# Mutations in a nanobody designed against an archaeal DNA-binding protein

Target, a DNA-binding protein from Archaea: MKIEELKPRDTVDYLKGTIVDKQSPRKVETRNGRTLEVATATLEDETGTIPFTLWGKSIEEVKVGDVVEIKDAFINEFQGEPQLTLGKRGSMKVV

Starting nanobody, numbered sequentially along the chain: QVQLVESGGGLVQAGGSLKVSCAASGRTISGFVLAWFRQAPGKEREFVSGIKPSGRTEYADSVKGRFTISRDNTKNTVSLQMDSLKPEDTAVYYCAAVTWYRGDMSGAEAYDYWGQGTQVTVSS

All structures and effects on binding described here come from computed models of the complex, not from measurements.

## Loop contacts with target Asp21, Thr47, Thr49 and Glu81

The first mutant combines V33T and G107V. Binder Val33, in CDR1, grazes target Thr49, while Gly107, in CDR3, has no stable contact. With both in place, predicted binding is far weaker than for the starting design, which remains the incumbent (the best design so far). Thr33 still grazes Thr49 and Val107 stays free, so the contacts do not explain the drop.

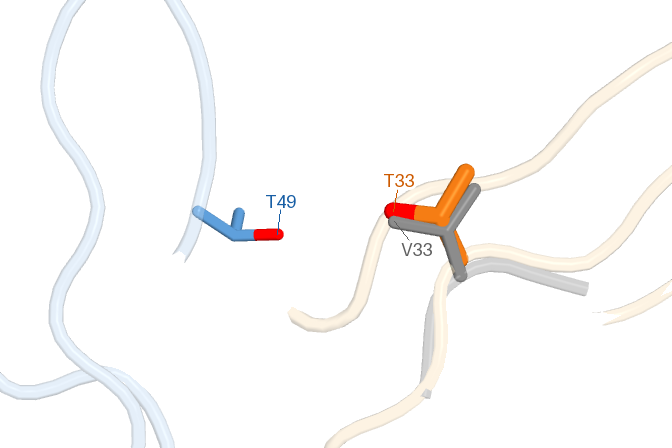
V33T beside target Thr49, with the old side chain gray, the new one orange and target residues blue. Dashes in these pictures mark polar contacts in a single prediction; the description keeps to bonds found in a majority of the models.

S30L and G103T replace a CDR1 serine hydrogen-bonded to target Asp21 and a CDR3 glycine whose backbone bonds to that of target Thr47. Their predicted effect on binding is a large reduction. No reliable pose emerges. Leucine cannot supply the serine's hydrogen bond, and branched threonine may distort the loop.

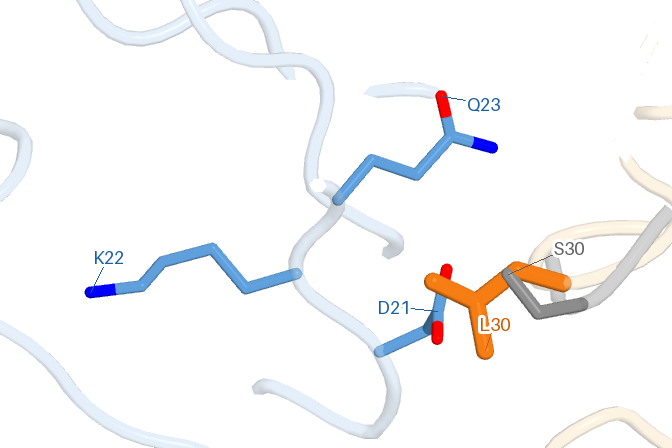
S30L laid onto the incumbent's pose, near target Asp21, Lys22 and Gln23.

S30K and G103N alter the same two contacts. For this mutant, the modelled interface binds far worse. The pose is again uncertain, although lysine could in principle pair with Asp21. One or both positions may need a small residue.

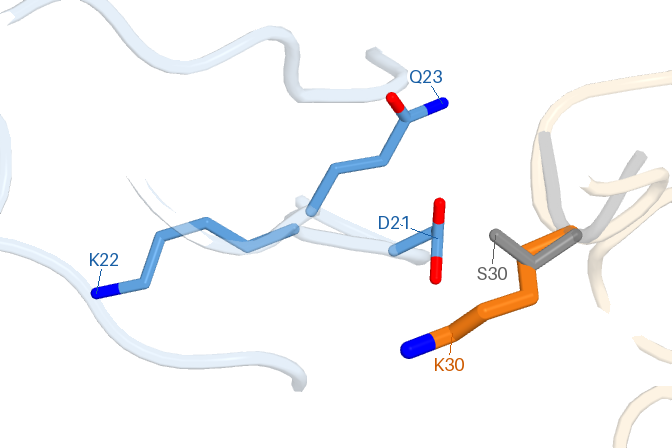
S30K near target Asp21, Lys22 and Gln23.

V33T returns alongside Y113F, which removes the hydroxyl from a CDR3 tyrosine that packs against target Glu81 and hydrogen-bonds to it. This mutant is predicted to be a far weaker binder than the incumbent. It has no dependable pose. Losing the hydroxyl may matter, but V33T could also be responsible.

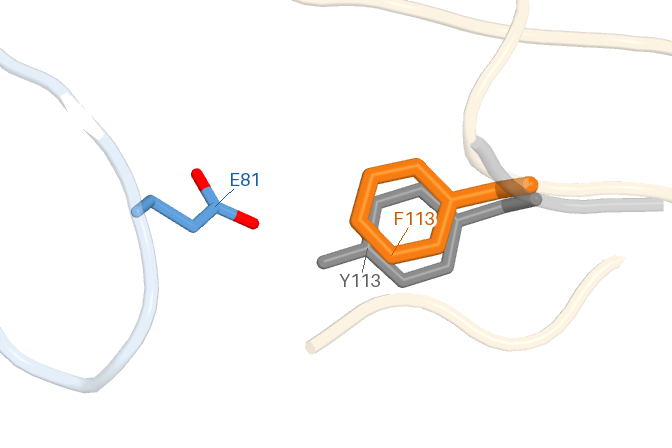
Y113F beside target Glu81.

S54N and Y113S change a CDR2 serine that touches target Val20 and hydrogen-bonds to target Glu44, along with the tyrosine at Glu81. With these in place, computed binding is much weaker. Asn54 keeps the Glu44 bond but leaves Val20, and Ser113 appears too short to reach Glu81. Either loss could contribute.

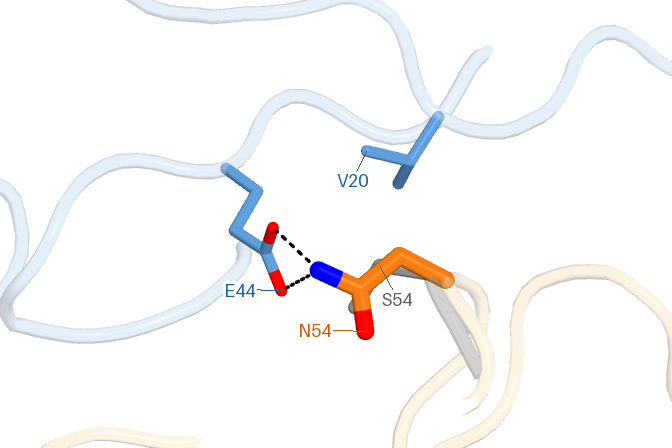
S54N with target Val20 and Glu44.

## The target strands around Glu44 and Thr49

Y101L is paired with G107V. In CDR3, Tyr101 forms a backbone-to-backbone hydrogen bond with target Thr49, while Gly107 has no lasting partner. The predicted effect is an improvement, and this mutant becomes the incumbent. Leu101 keeps the backbone bond and Val107 remains free. Elsewhere, binder Val33, Lys52 and Thr99 gain contacts with target Thr49, Glu44 and Glu81, respectively. The smaller leucine may let the loops settle closer, though neither mutation is tested alone.

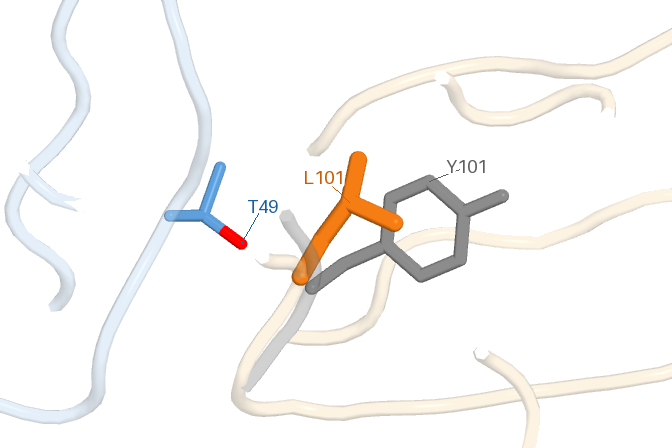
Y101L beside target Thr49.

K52L and A110L replace the CDR2 lysine lying against target Glu44 and a CDR3 alanine with no stable contact. The modelled interface binds worse than the incumbent's. Leu52 still touches Glu44, Leu110 is free, and binder Arg102 loses its packing on target Glu4. Removing a positive charge beside an acidic stretch is a plausible cause, but A110L may share responsibility.

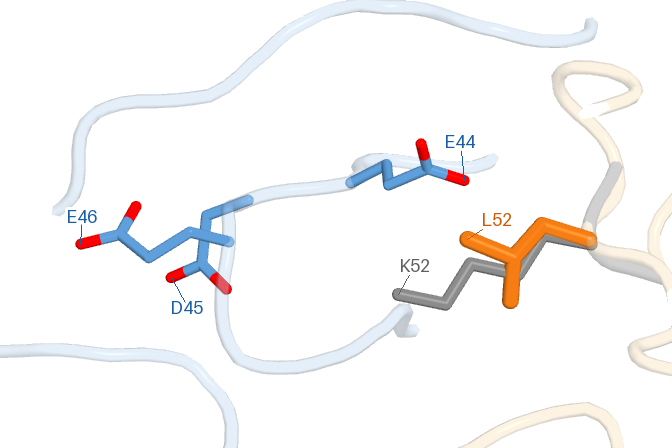
K52L near target Glu44, Asp45 and Glu46.

V33I adds one carbon to the binder valine that now rests on target Thr49. The mutant is predicted to be a far weaker binder. Ile33 keeps that contact, but binder Thr99 loses its backbone hydrogen bond to Thr49, and binder Tyr113 no longer packs on target Glu81. The extra bulk probably displaces the neighboring CDR3.

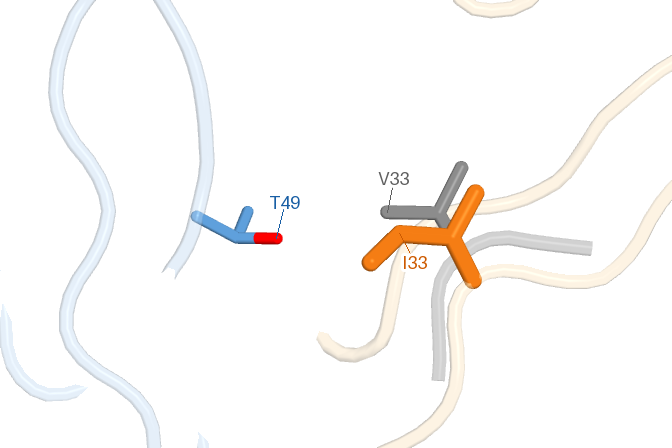
V33I against target Thr49.

S106A removes the hydroxyl from a CDR3 serine that has no consistent target contact. With it in place, predicted binding is about the same, and the incumbent is retained. Ala106 is likewise free. Binder Tyr113 again loses its packing on target Glu81, suggesting that this packing matters little.

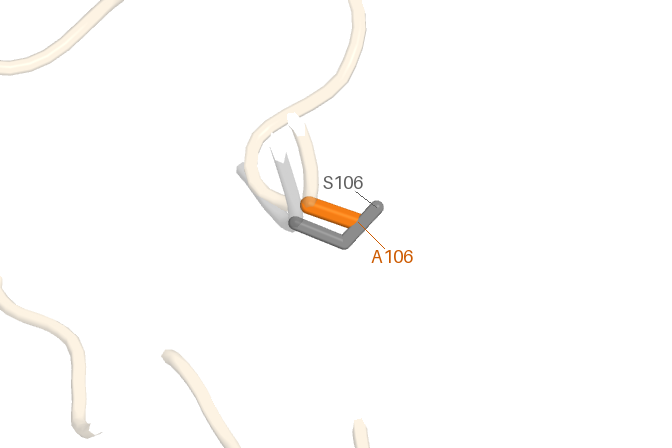
S106A, with no target residue close enough to be drawn.

S54N and L101N put asparagine at the binder's contact with target Val20 and Glu44 and at its backbone link to target Thr49. The computed effect on binding is a large reduction. The complex has no reliable pose. Position 101 may prefer a hydrophobic side chain, but S54N also appears in an earlier, much weaker mutant.

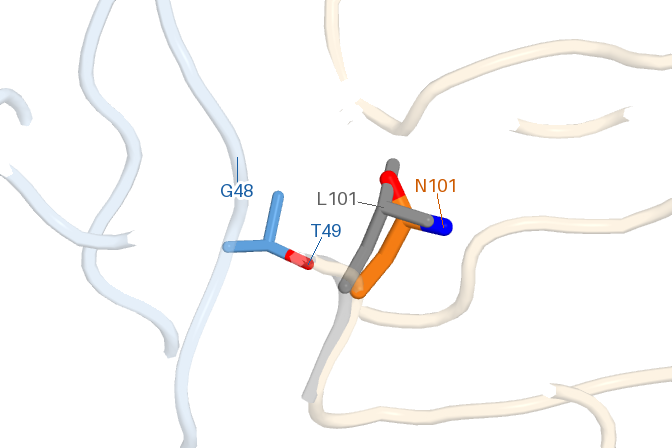
L101N near target Gly48 and Thr49.

## The hydrophobic patch and the surrounding loop contacts

W100E replaces the CDR3 tryptophan that packs among target Leu6, Lys7, Pro8, Ile50, Ile75 and Pro82. The modelled interface binds far worse. No convincing pose remains. Glutamate offers little of the ring's broad surface and brings a charge into a mostly nonpolar site, so the tryptophan is probably a central anchor.

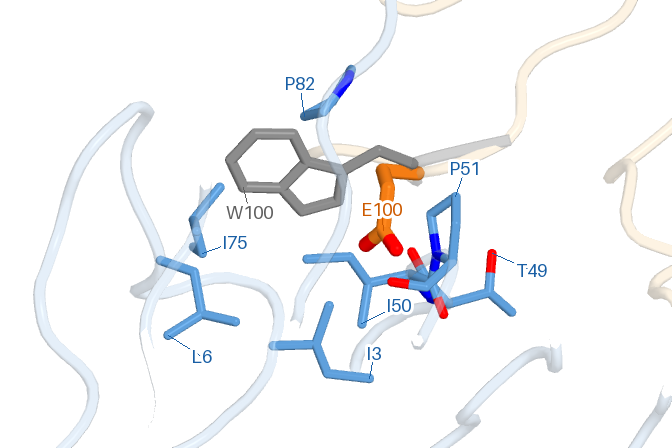
W100E laid onto the incumbent's pose, among target residues including Leu6, Ile50, Ile75 and Pro82.

S54A deletes the hydroxyl of the binder serine that contacts target Val20 and Glu44. This mutant is a weaker binder in the prediction. Ala54 still touches Val20 but loses the Glu44 hydrogen bond. Binder Val33, Lys52 and Pro53 also lose packing on target Thr49, Glu44 and Thr42, respectively, suggesting that the hydroxyl helps seat the whole region.

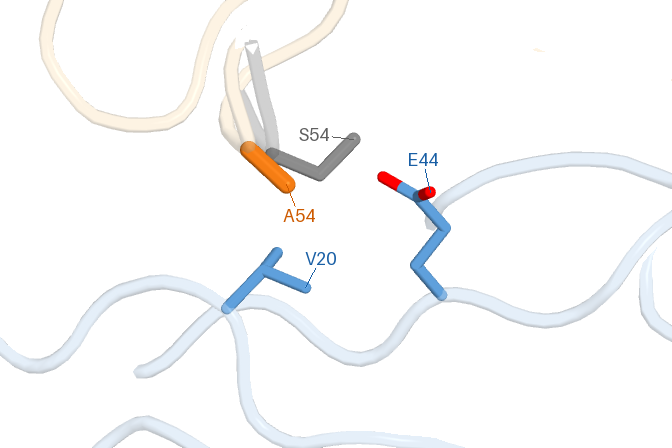
S54A with target Val20 and Glu44.

G31T and R102T come together. Gly31, in CDR1, brushes target Asp21 and Thr42, while Arg102, in CDR3, packs on target Glu4 and hydrogen-bonds to the backbone of target Leu6. With both mutations, predicted binding is far weaker. The pose becomes uncertain. Threonine lacks arginine's reach and may also crowd the glycine's site.

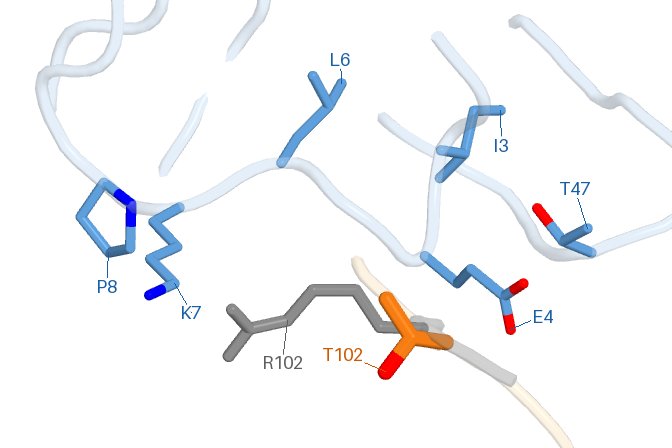
R102T near target residues including Ile3, Glu4 and Leu6.

V33S and T99I alter two binder residues that meet target Thr49. Val33 packs on it, and Thr99, in CDR3, bonds to it through the backbone, besides touching target Pro51 and hydrogen-bonding to target Glu81. The predicted effect is a reduction in binding. Ser33 only grazes Thr49, Ile99 keeps just Pro51, and binder Tyr113 loses its packing on Glu81. These losses appear to outweigh a new backbone bond from binder Ser54 to target Glu44.

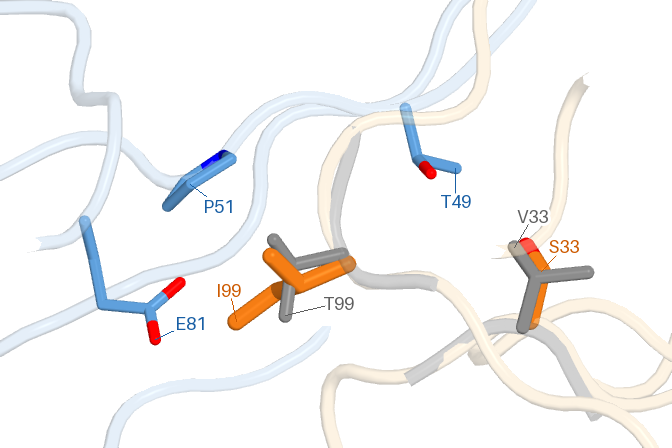
T99I and V33S with target Thr49, Pro51 and Glu81.

## The binder's periphery and the contacts near target Val20

E58D shortens an acidic CDR2 side chain, and D104S removes a negative charge from CDR3. Neither original residue has a stable target contact. The modelled interface binds better, making this mutant the incumbent. The new residues are also free, and binder Tyr113 loses its packing on target Glu81, so the contacts do not account for the gain. Less repulsion from the target's acidic residues is one possibility.

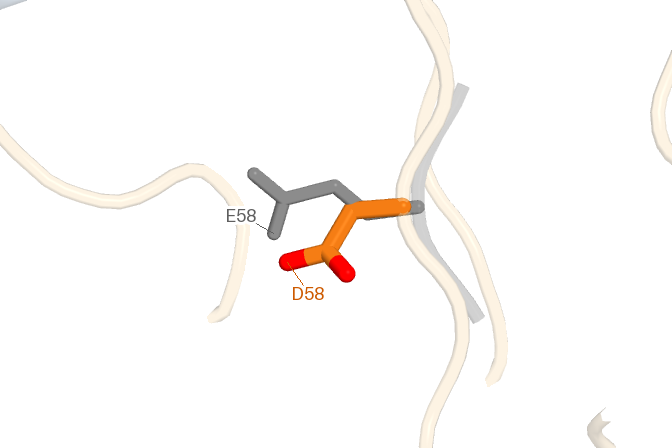
E58D, with no target residue close enough to be drawn.

S54Q and Y113I replace the binder's hydrogen-bonding partners for target Glu44 and Glu81; the serine also touches target Val20. The mutant is expected to be a far weaker binder than the incumbent. Its pose is unresolved. Glutamine may be too long for the serine's site, and isoleucine has no polar group to offer Glu81.

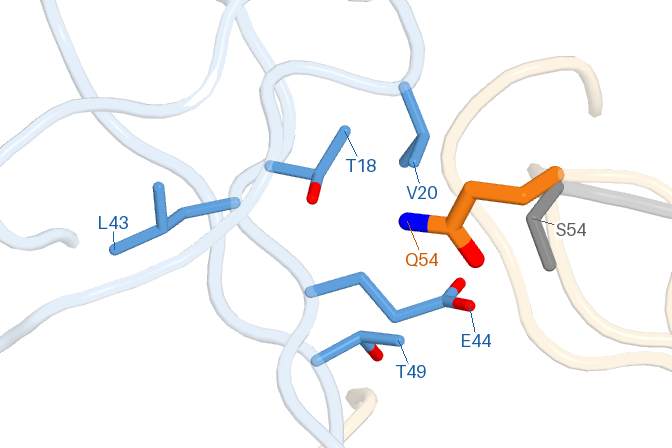
S54Q laid onto the incumbent's pose, near target residues including Val20, Glu44 and Thr49.

P53L and Y113R change the CDR2 proline resting on target Val20 and Thr42 and the tyrosine bonded to target Glu81. With these in place, computed binding is much weaker. No trustworthy pose is found, despite arginine's potential to pair with glutamate. Losing the compact, rigid proline may reshape CDR2, but the two effects cannot be separated.

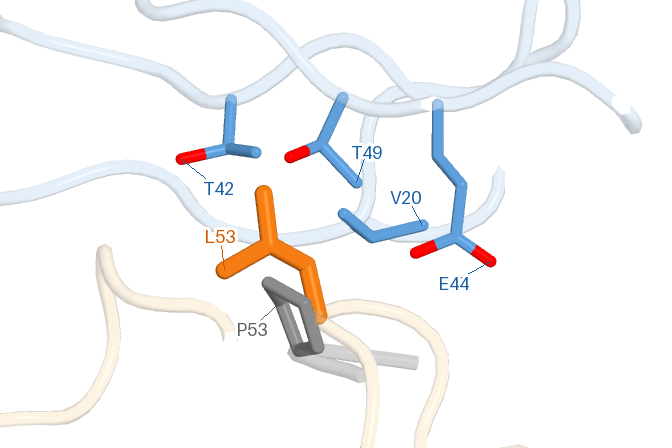
P53L laid onto the incumbent's pose, near target Val20, Thr42, Glu44 and Thr49.

A110R places a long, positively charged side chain at a CDR3 position with no steady partner on the target. Its predicted effect is an improvement, and the mutant becomes the incumbent. Arg110 makes no stable contact either, so any explanation is indirect, such as longer-range attraction or a better-supported loop.

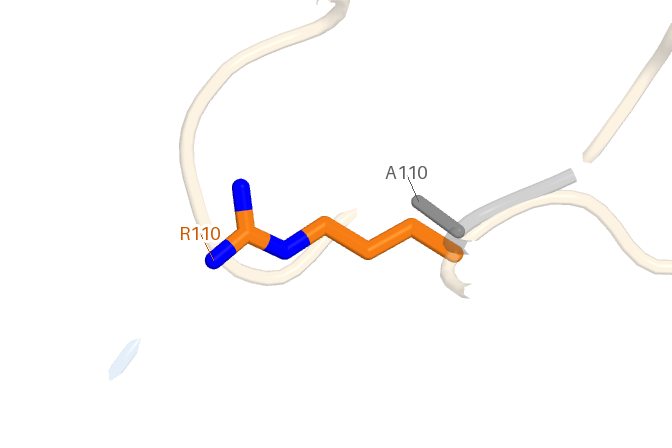
A110R, with no target residue close enough to be drawn.

G31T, now alone, replaces the binder glycine that brushes target Asp21 and Thr42. The modelled interface binds far worse. Thr31 packs on target Gln23, while binder Pro53 loses contact with target Val20, suggesting that the added side chain shifts the loops. G31T could therefore explain much of the earlier drop seen together with R102T.

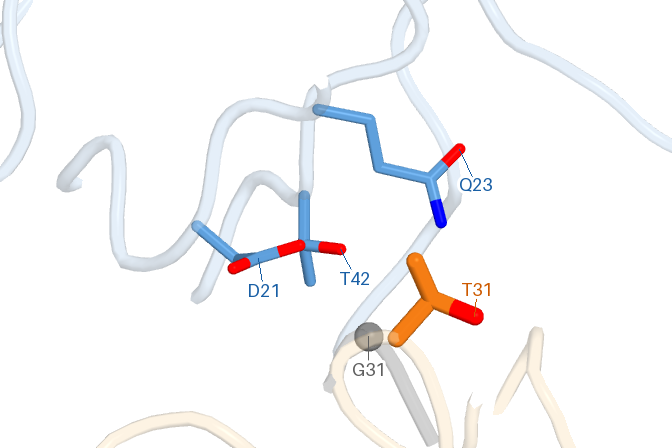
G31T near target Asp21, Gln23 and Thr42.

## The complete interface

The best design carries E58D, Y101L, D104S, G107V and A110R. It has a confidently modelled interface and is predicted to bind far better than the starting nanobody.

Final sequence: QVQLVESGGGLVQAGGSLKVSCAASGRTISGFVLAWFRQAPGKEREFVSGIKPSGRTDYADSVKGRFTISRDNTKNTVSLQMDSLKPEDTAVYYCAAVTWLRGSMSVAERYDYWGQGTQVTVSS

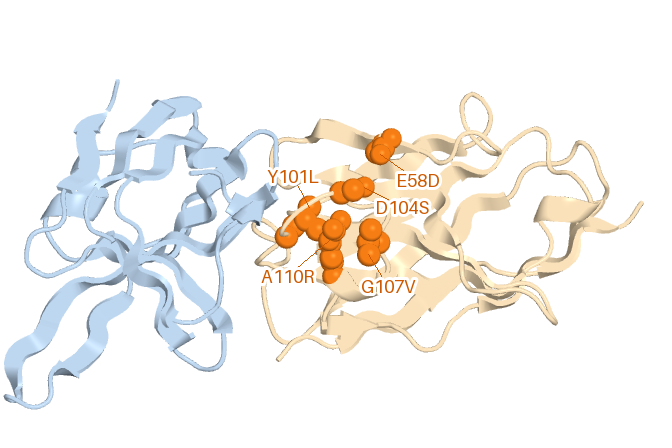
The final complex, with the target pale blue, the binder pale orange and side chains that differ from the start as orange spheres.

The predictions favor a CDR3 that sets a large aromatic residue, Trp100, into the target patch around Leu6, Pro8, Ile50, Ile75 and Pro82. Binder Thr99, Leu101 and Gly103 run alongside target Thr49 and Thr47, making backbone hydrogen bonds, with Leu101 also packing on target Gly48. Binder Arg102 reaches target Glu4 and Leu6.

Around this core, the models favor small, closely fitting binder residues: glycine at 31, valine at 33 and serine at 54, whose hydroxyl bonds to target Glu44. Binder Ser30 at target Asp21, Lys52 at Glu44, Pro53 at Val20 and Thr42, and Tyr113 at Glu81 also seem worth keeping, although each is changed only in combination. Binder Arg27 forms a salt bridge with Glu81 and is untested.

At the periphery, the predictions lean toward a less negative, more positive CDR3, though the mechanism is uncertain. They disfavor added bulk at binder positions 31 and 33, loss of the Ser54 hydroxyl, and an acidic side chain in the tryptophan's hydrophobic site.